The target is a tetratricopeptide repeat-containing protein from Aquimonas voraii.

Target sequence: MLFWSFLAGEMAAAASAERFKQSGMNKYMRKNYTGAVADFDKYLAERPADESVILLRGLAKSLQKPEDVTGACADFLLVKAGLQEMNLETYCAGQPGW

Starting minibinder sequence: QSSKEAEREAFKELMDELEKALEAVEAGDTDSEDDILEILEKALEKHPEVRERMVEEFRELKRATGLNSKAALRYILIQIKRLAQ

Computed backbone of the complex, before any changes:
């Protein structure tokens, strides 16, 4: 793969991922938490280490109905952002490995 | 009355004040951080240490997630209520 072809591919992937992040955040703010999780899943397929979006997905999992306690805990364990103590104690205290 | 009952009653009063703050934020037509912080300051006037902690957590959540101010406050209050159970 030539440098310019590789760079063009990375820029296209970044644009697609950003659309999913923005759609997910819009759904989150409208309290469509399940839809937000689906969009954040698509974003994280392209950007798996983005802690900001991992945290957003954990928040959405904690607010959706039915609540996804296991999934929220798993996401919170992957981030070092603030509120970590509250999130881990709330969602991980009864989970294996906590 | 035990000191544990007094602590629970004081915490319930604090939770009522925070819920009123959220209702005022939701009723407002603004995502302005300064306006929301003013609402928190008035609601937590009697609890300056809690106010300082809430402002810090609110700003950190917004920084870490990019959520607007209403969504960030809503999450924090929901989780505090869950921990109170």
């Amino acid at each position: 793969m030539l440098f310019w072809s590789f760079l063009a591919g990375e820029m296209a992937a970044a644009a697609s991922a950003e659309r999913f992040k923005q759609s997910g955040m819009n759904k989150y703010m409208r309290k469509n938490y399940t839809g937000a999780v689906a969009d954040f899943d698509k974003y994280l397929a392209e950007r798996p280490a983005d802690e900001s979006v991992i945290l957003l997905r954990g928040l959405a999992k904690s607010l959706q109905k039915p609540e996804d306690v296991t999934g929220a805990c798993a996401d919170f364990l992957l981030v070092k952002a603030g509120l970590q103590e509250m999130n881990l104690e709330t969602y991980c205290a009864g989970q294996p490995g906590w | 009355q035990s000191s544990k009952e007094a602590e629970r009653e004081a915490f319930k009063e604090l939770m009522d004040e925070l819920e009123k703050a959220l209702e005022a934020v939701e009723a407002g037509d603004t995502d302005s951080e300064d306006d929301i912080l003013e609402i928190l300051e008035k609601a937590l006037e009697k609890h300056p240490e809690v106010r300082e902690r809430m402002v810090e957590e609110f700003r950190e959540l917004k920084r870490a997630t990019g959520l607007n101010s209403k969504a960030a406050l809503r999450y924090i209050l929901i989780q505090i209520k869950r921990l109170a159970q």

All structures and outcomes here are computed predictions, not laboratory measurements.

## Trial 1: E57D and Y75E

Binder Glu57 touches target Leu83, while binder Tyr75 lies against target Leu59, Leu63 and Leu83 and hydrogen-bonds to Asn87. Is complex formation favoured or disfavoured by E57D with Y75E?

Prediction: Strongly disfavoured, and the starting design remains the baseline. No reliable bound arrangement emerges. Burying a carboxylate among leucines is probably costly, though either edit could contribute.

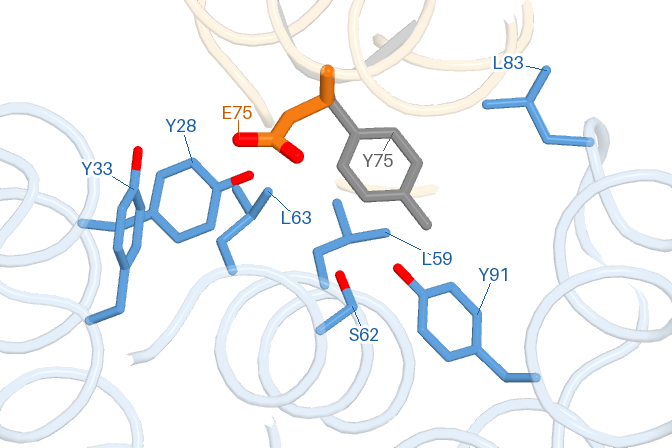
Y75E overlaid on the baseline pose near target Leu59, Leu63 and Leu83, with the old side chain gray, the new one orange and target residues blue. The close-ups each come from a single predicted structure, whose polar contacts are dashed; a bond that most other predictions lack is treated as absent in the text.

## Trial 2: I78K and L83Q

Binder Ile78 rests on target Leu63, and binder Leu83 on target Thr90. What would you expect from I78K with L83Q?

Prediction: Expect much weaker binding. The binder cannot be placed with confidence, perhaps because two hydrophobic contacts on its helix 4 give way to side chains that prefer water.

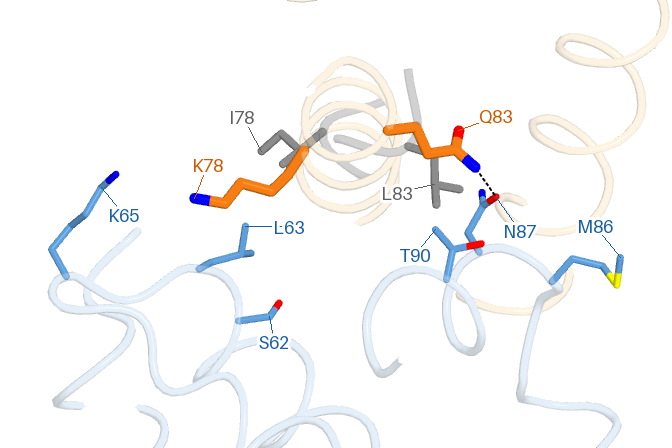
I78K and L83Q with target Leu63, Lys65, Met86 and Thr90.

## Trial 3: E57Y and Q79M

Binder Glu57 touches target Leu83; binder Gln79 meets target Met86 and hydrogen-bonds to Tyr91. Do E57Y and Q79M tend to improve or spoil binding?

Prediction: They improve it greatly, and both enter the baseline. Tyr57 covers target Leu83, Met86 and Asn87, hydrogen-bonding to the last, while Met79 lies against target Met86 and Thr90. Binder Arg53 and Met54 also reach Met86. Enclosing this methionine plausibly outweighs the hydrogen bonds to target Tyr91 lost from binder positions 79 and 82, but the credit belongs to the pair.

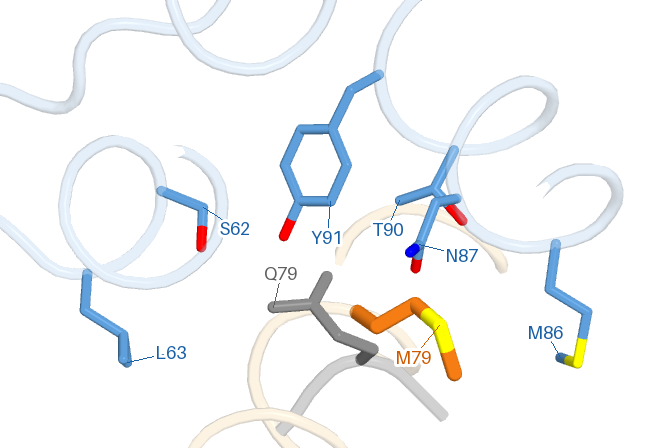
Q79M with target Met86, Thr90 and Tyr91.

## Trial 4: A6K and A64M

Binder Ala6, in helix 1, has no lasting target contact; Ala64, in helix 3, makes a backbone hydrogen bond to target Ser52. Do A6K and A64M favour or disfavour the complex?

Prediction: They favour it, and both are carried forward. Lys6 finds no steady partner. Met64 keeps the backbone bond and reaches target Glu51, Leu55 and Ala81. Its longer side chain may cover surface that alanine leaves open, although neither edit is tested alone.

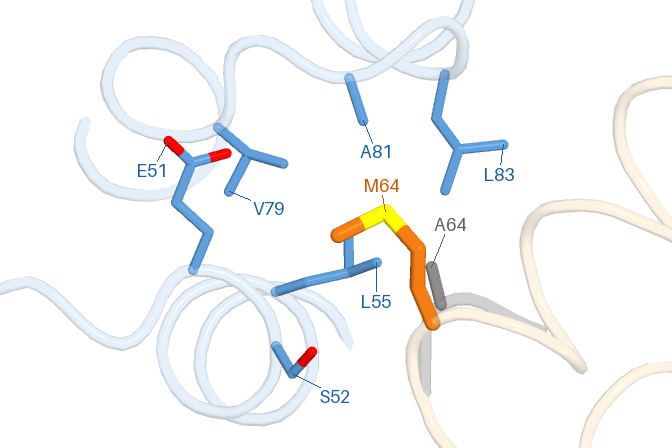
A64M with target Glu51, Ser52, Leu55 and Ala81.

## Trial 5: E60T and Y75V

Binder Glu60 touches target Leu83. Binder Tyr75 now contacts target Leu59, Leu63, Phe76 and Tyr91 and hydrogen-bonds to Asn87. What would you expect from E60T with Y75V?

Prediction: Expect roughly unchanged binding; the baseline stays. Thr60 still touches target Leu83, while Val75 keeps only Leu59. The tyrosine seems less essential than its contacts suggest.

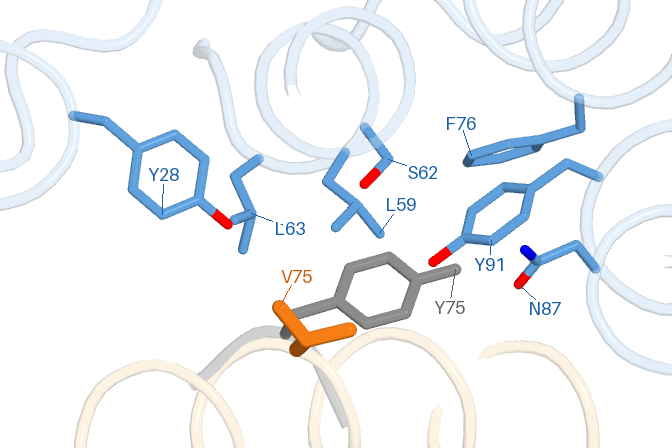
Y75V with target Leu59, Leu63, Phe76 and Asn87.

## Trial 6: Y75L and L83I

Binder Tyr75 fills the hydrophobic patch around target Leu59, and binder Leu83 meets target Met86, Glu89 and Thr90. Would Y75L with L83I improve or spoil binding?

Prediction: They spoil it badly. Leu75 retains target Leu59 and Leu63, and Ile83 only Thr90. Isoleucine branches nearer the backbone and may fit poorly, but since valine is tolerated at 75, the contacts do not fully explain so large a drop.

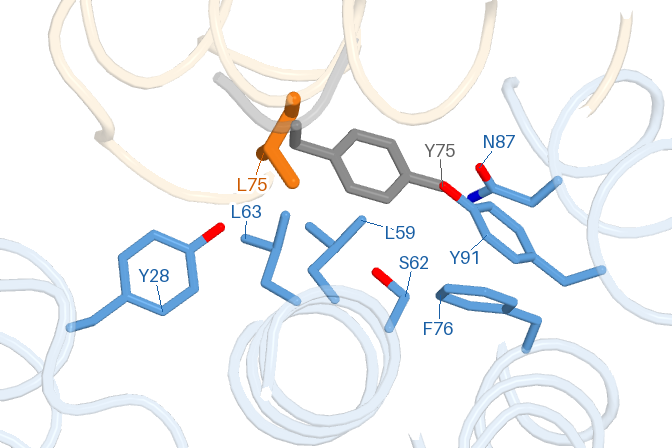
Y75L with target Leu59, Leu63, Phe76 and Tyr91.

## Trial 7: L67F and R82Y

Leu67, in a binder loop, touches target Tyr28 and Leu56. Binder Arg82 forms a salt bridge with target Glu67 and lies along Val69, Thr90 and Tyr91. Is association favoured or disfavoured by L67F with R82Y?

Prediction: Heavily disfavoured, with no dependable pose. Tyrosine cannot replace the salt bridge, and phenylalanine may crowd the loop's site.

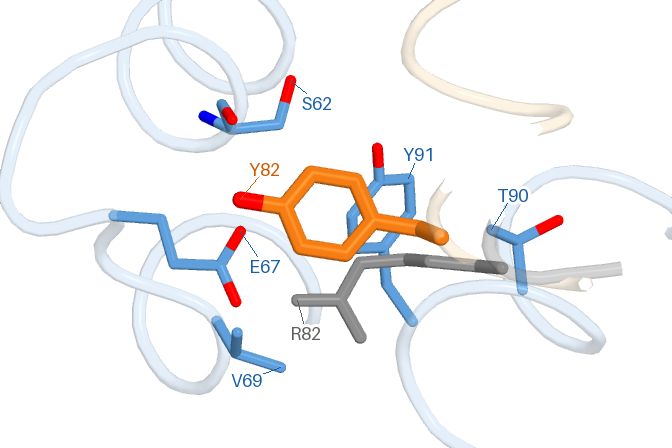
R82Y overlaid on the baseline pose near target Glu67, Val69 and Tyr91.

## Trial 8: E60D and L83E

Binder Glu60 touches target Leu83, while the binder's own Leu83 sits against target Met86, Glu89 and Thr90. What should follow from E60D with L83E?

Prediction: Expect far weaker binding. The binder shifts, Asp60 loses steady contact, and Glu83 only grazes target Thr90. Binder Arg53 also loses its salt bridge to target Glu89. Repulsion between that glutamate and the new Glu83 may contribute.

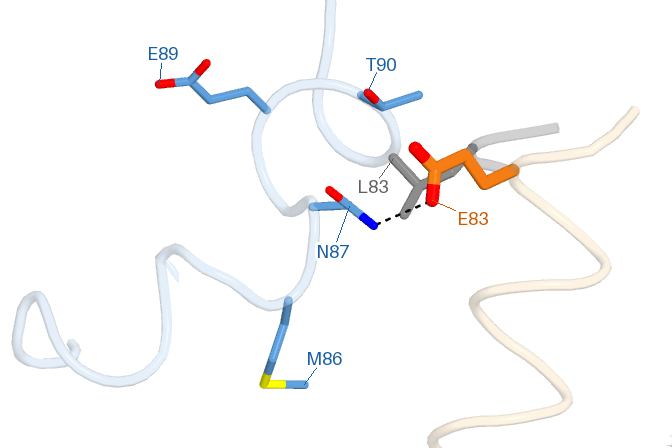
L83E with target Met86, Glu89 and Thr90.

## Trial 9: L67M and L83M

Binder Leu67 contacts target Tyr28 and Leu56; binder Leu83 contacts target Met86, Glu89 and Thr90. Do L67M and L83M help or harm binding?

Prediction: They harm it. Met67 loses target Leu56, and Met83 loses target Glu89. Both remain hydrophobic, suggesting that leucine's shape matters at one or both sites.

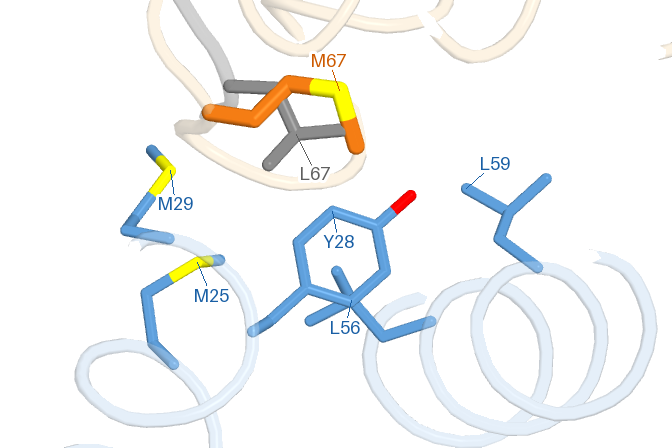
L67M with target Tyr28, Met29 and Leu56.

## Trial 10: Y57N and Y75A

Binder Tyr57 and Tyr75 both cover hydrophobic target residues and hydrogen-bond to target Asn87. Is complex formation favoured or disfavoured by Y57N with Y75A?

Prediction: Strongly disfavoured. Asn57 keeps only target Met86, and Ala75 only target Leu59. Removing both rings and both hydrogen bonds probably strips too much from the centre of the interface.

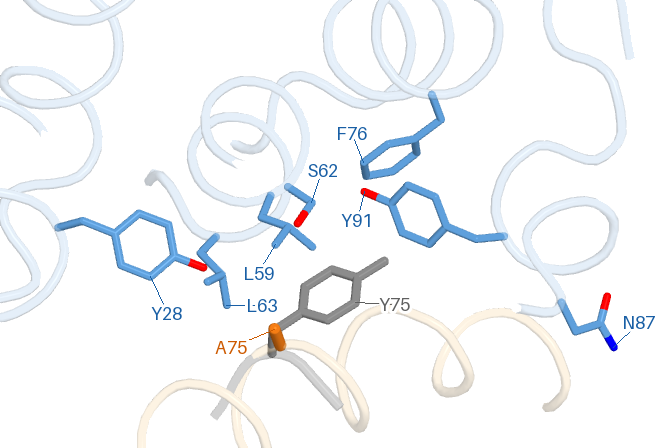
Y75A with target Leu59, Leu63 and Asn87.

## Trial 11: L61Q and M79E

Binder Leu61 nestles against target Leu59 and Leu83, and binder Met79 against target Met86 and Thr90. What would you expect from L61Q with M79E?

Prediction: Expect a large loss of binding. The pose moves, leaving Gln61 with only glancing contacts. Glu79 hydrogen-bonds to the backbone of target Asn87, but this probably cannot repay the cost of putting polar groups on largely nonpolar surface.

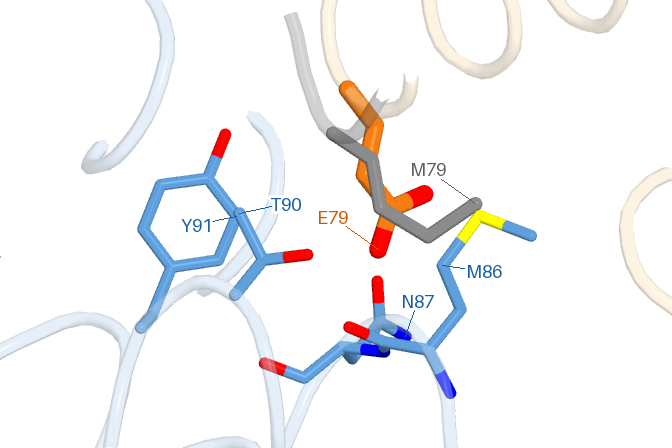
M79E with target Met86, Asn87 and Thr90.

## Trial 12: E26D and Y75V

Binder Glu26 forms a salt bridge with target Lys31, and binder Tyr75 occupies the patch around target Leu59. Do E26D and Y75V tend to improve or spoil binding?

Prediction: They seem to do neither, so the baseline stands. Asp26 loses the bridge, and Val75 again touches only target Leu59. Both the bridge and the ring appear dispensable here.

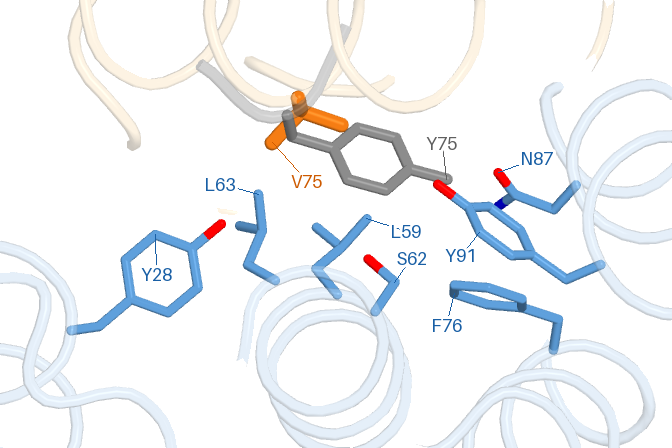
Y75V with target Leu59, Phe76 and Tyr91.

## Trial 13: E7Q and Y57V

Binder Glu7 lies near the like-charged target Glu89, while binder Tyr57 spans target Leu83, Met86 and Asn87. Do E7Q and Y57V favour or disfavour the complex?

Prediction: They disfavour it. Gln7 brushes target Met86, and Val57 scarcely reaches target Leu83 and Met86. The lost packing and hydrogen bond may outweigh any relief of charge repulsion.

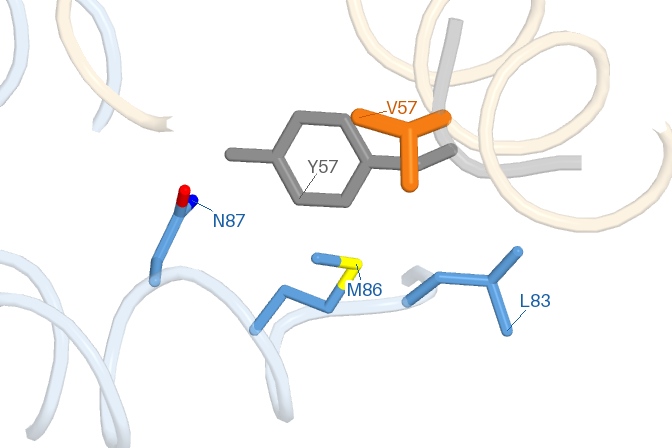
Y57V with target Leu83, Met86 and Asn87.

## Trial 14: E26W and R74M

Target Lys31 pairs with binder Glu26 and, despite their shared charge, touches binder Arg74. What would E26W with R74M do?

Prediction: Expect much weaker binding, with no trustworthy pose to explain it. Losing the salt bridge is tolerated in trial 12, so tryptophan's bulk or the missing arginine may matter more.

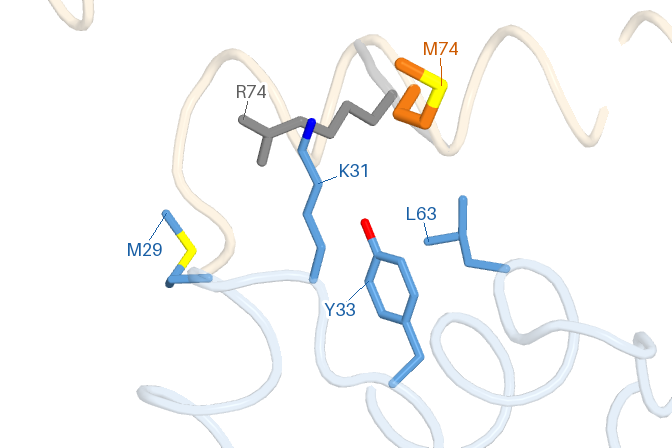
R74M overlaid on the baseline pose near target Met29, Lys31 and Tyr33.

## Trial 15: M64A and Y75H

Binder Met64 touches target Glu51, Leu55 and Ala81; binder Tyr75 bridges target Leu59, Leu63, Phe76 and Tyr91. Would M64A with Y75H improve or spoil binding?

Prediction: They spoil it severely. Ala64 retains just its backbone bond to target Ser52, and His75 touches only target Leu59 and Tyr91. Reduced packing and a more polar ring may both contribute.

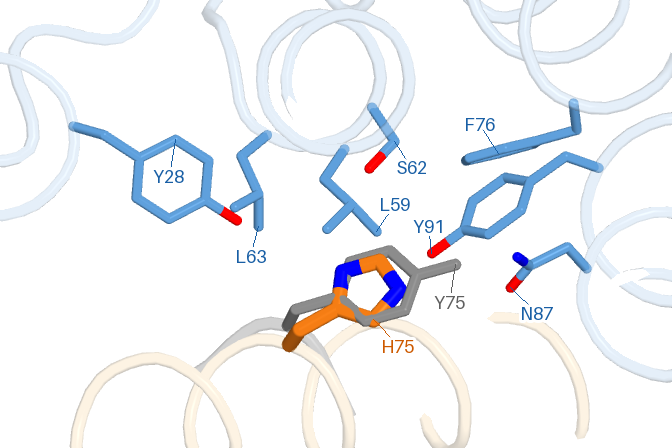
Y75H with target Leu59, Phe76 and Tyr91.

## Trial 16: Y57M and Y75A

Binder Tyr57 and Tyr75 share target Asn87 as a hydrogen-bond partner. Is association favoured or disfavoured by Y57M with Y75A?

Prediction: Greatly disfavoured, with no convincing placement of the binder. As in trial 10, replacing both tyrosines seems to remove too much, even with a hydrophobic residue at 57.

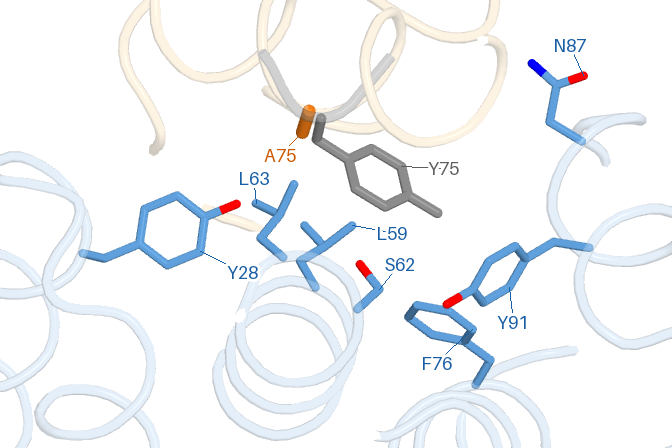
Y75A with target Leu59, Leu63, Phe76 and Asn87.

## What the target wants

The best design is the baseline from trial 4, carrying A6K, E57Y, A64M and Q79M, and is predicted to bind far better than the start.

Final sequence: QSSKEKEREAFKELMDELEKALEAVEAGDTDSEDDILEILEKALEKHPEVRERMVEYFRELKRMTGLNSKAALRYILIMIKRLAQ

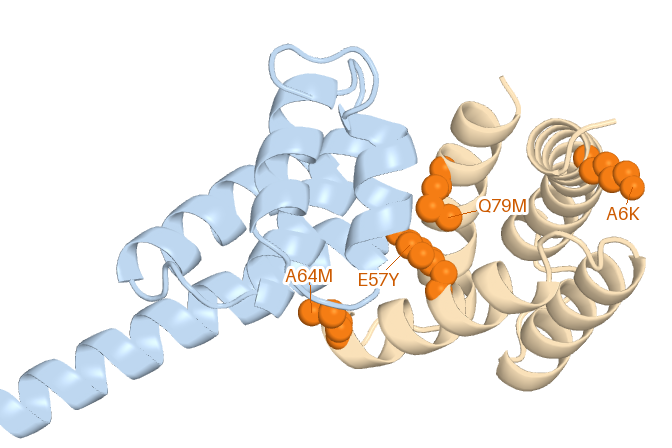
The final complex, with the target pale blue, the binder pale orange and side chains that differ from the start as orange spheres.

The predictions favour a broad hydrophobic face on binder helices 3 and 4, though paired edits leave each position's role an inference. Binder Tyr57, Met79 and Leu83 surround target Met86, with the tyrosine also hydrogen-bonding to target Asn87. Binder Leu61, Met64, Ile78 and the loop's Leu67 cover the target's run of Leu55, Leu56, Leu59 and Leu63. At the edges, binder Arg53 and Arg82 supply positive partners for target Glu89 and Glu67.

Binder position 75 accepts tyrosine or valine, and Thr60 or Asp26 is tolerated alongside that valine. The predictions argue against putting charged or polar residues on the hydrophobic face, shrinking binder positions 57 or 64, adding aromatic bulk at 26, 67 or 82, and assuming that any hydrophobic side chain can stand in for leucine.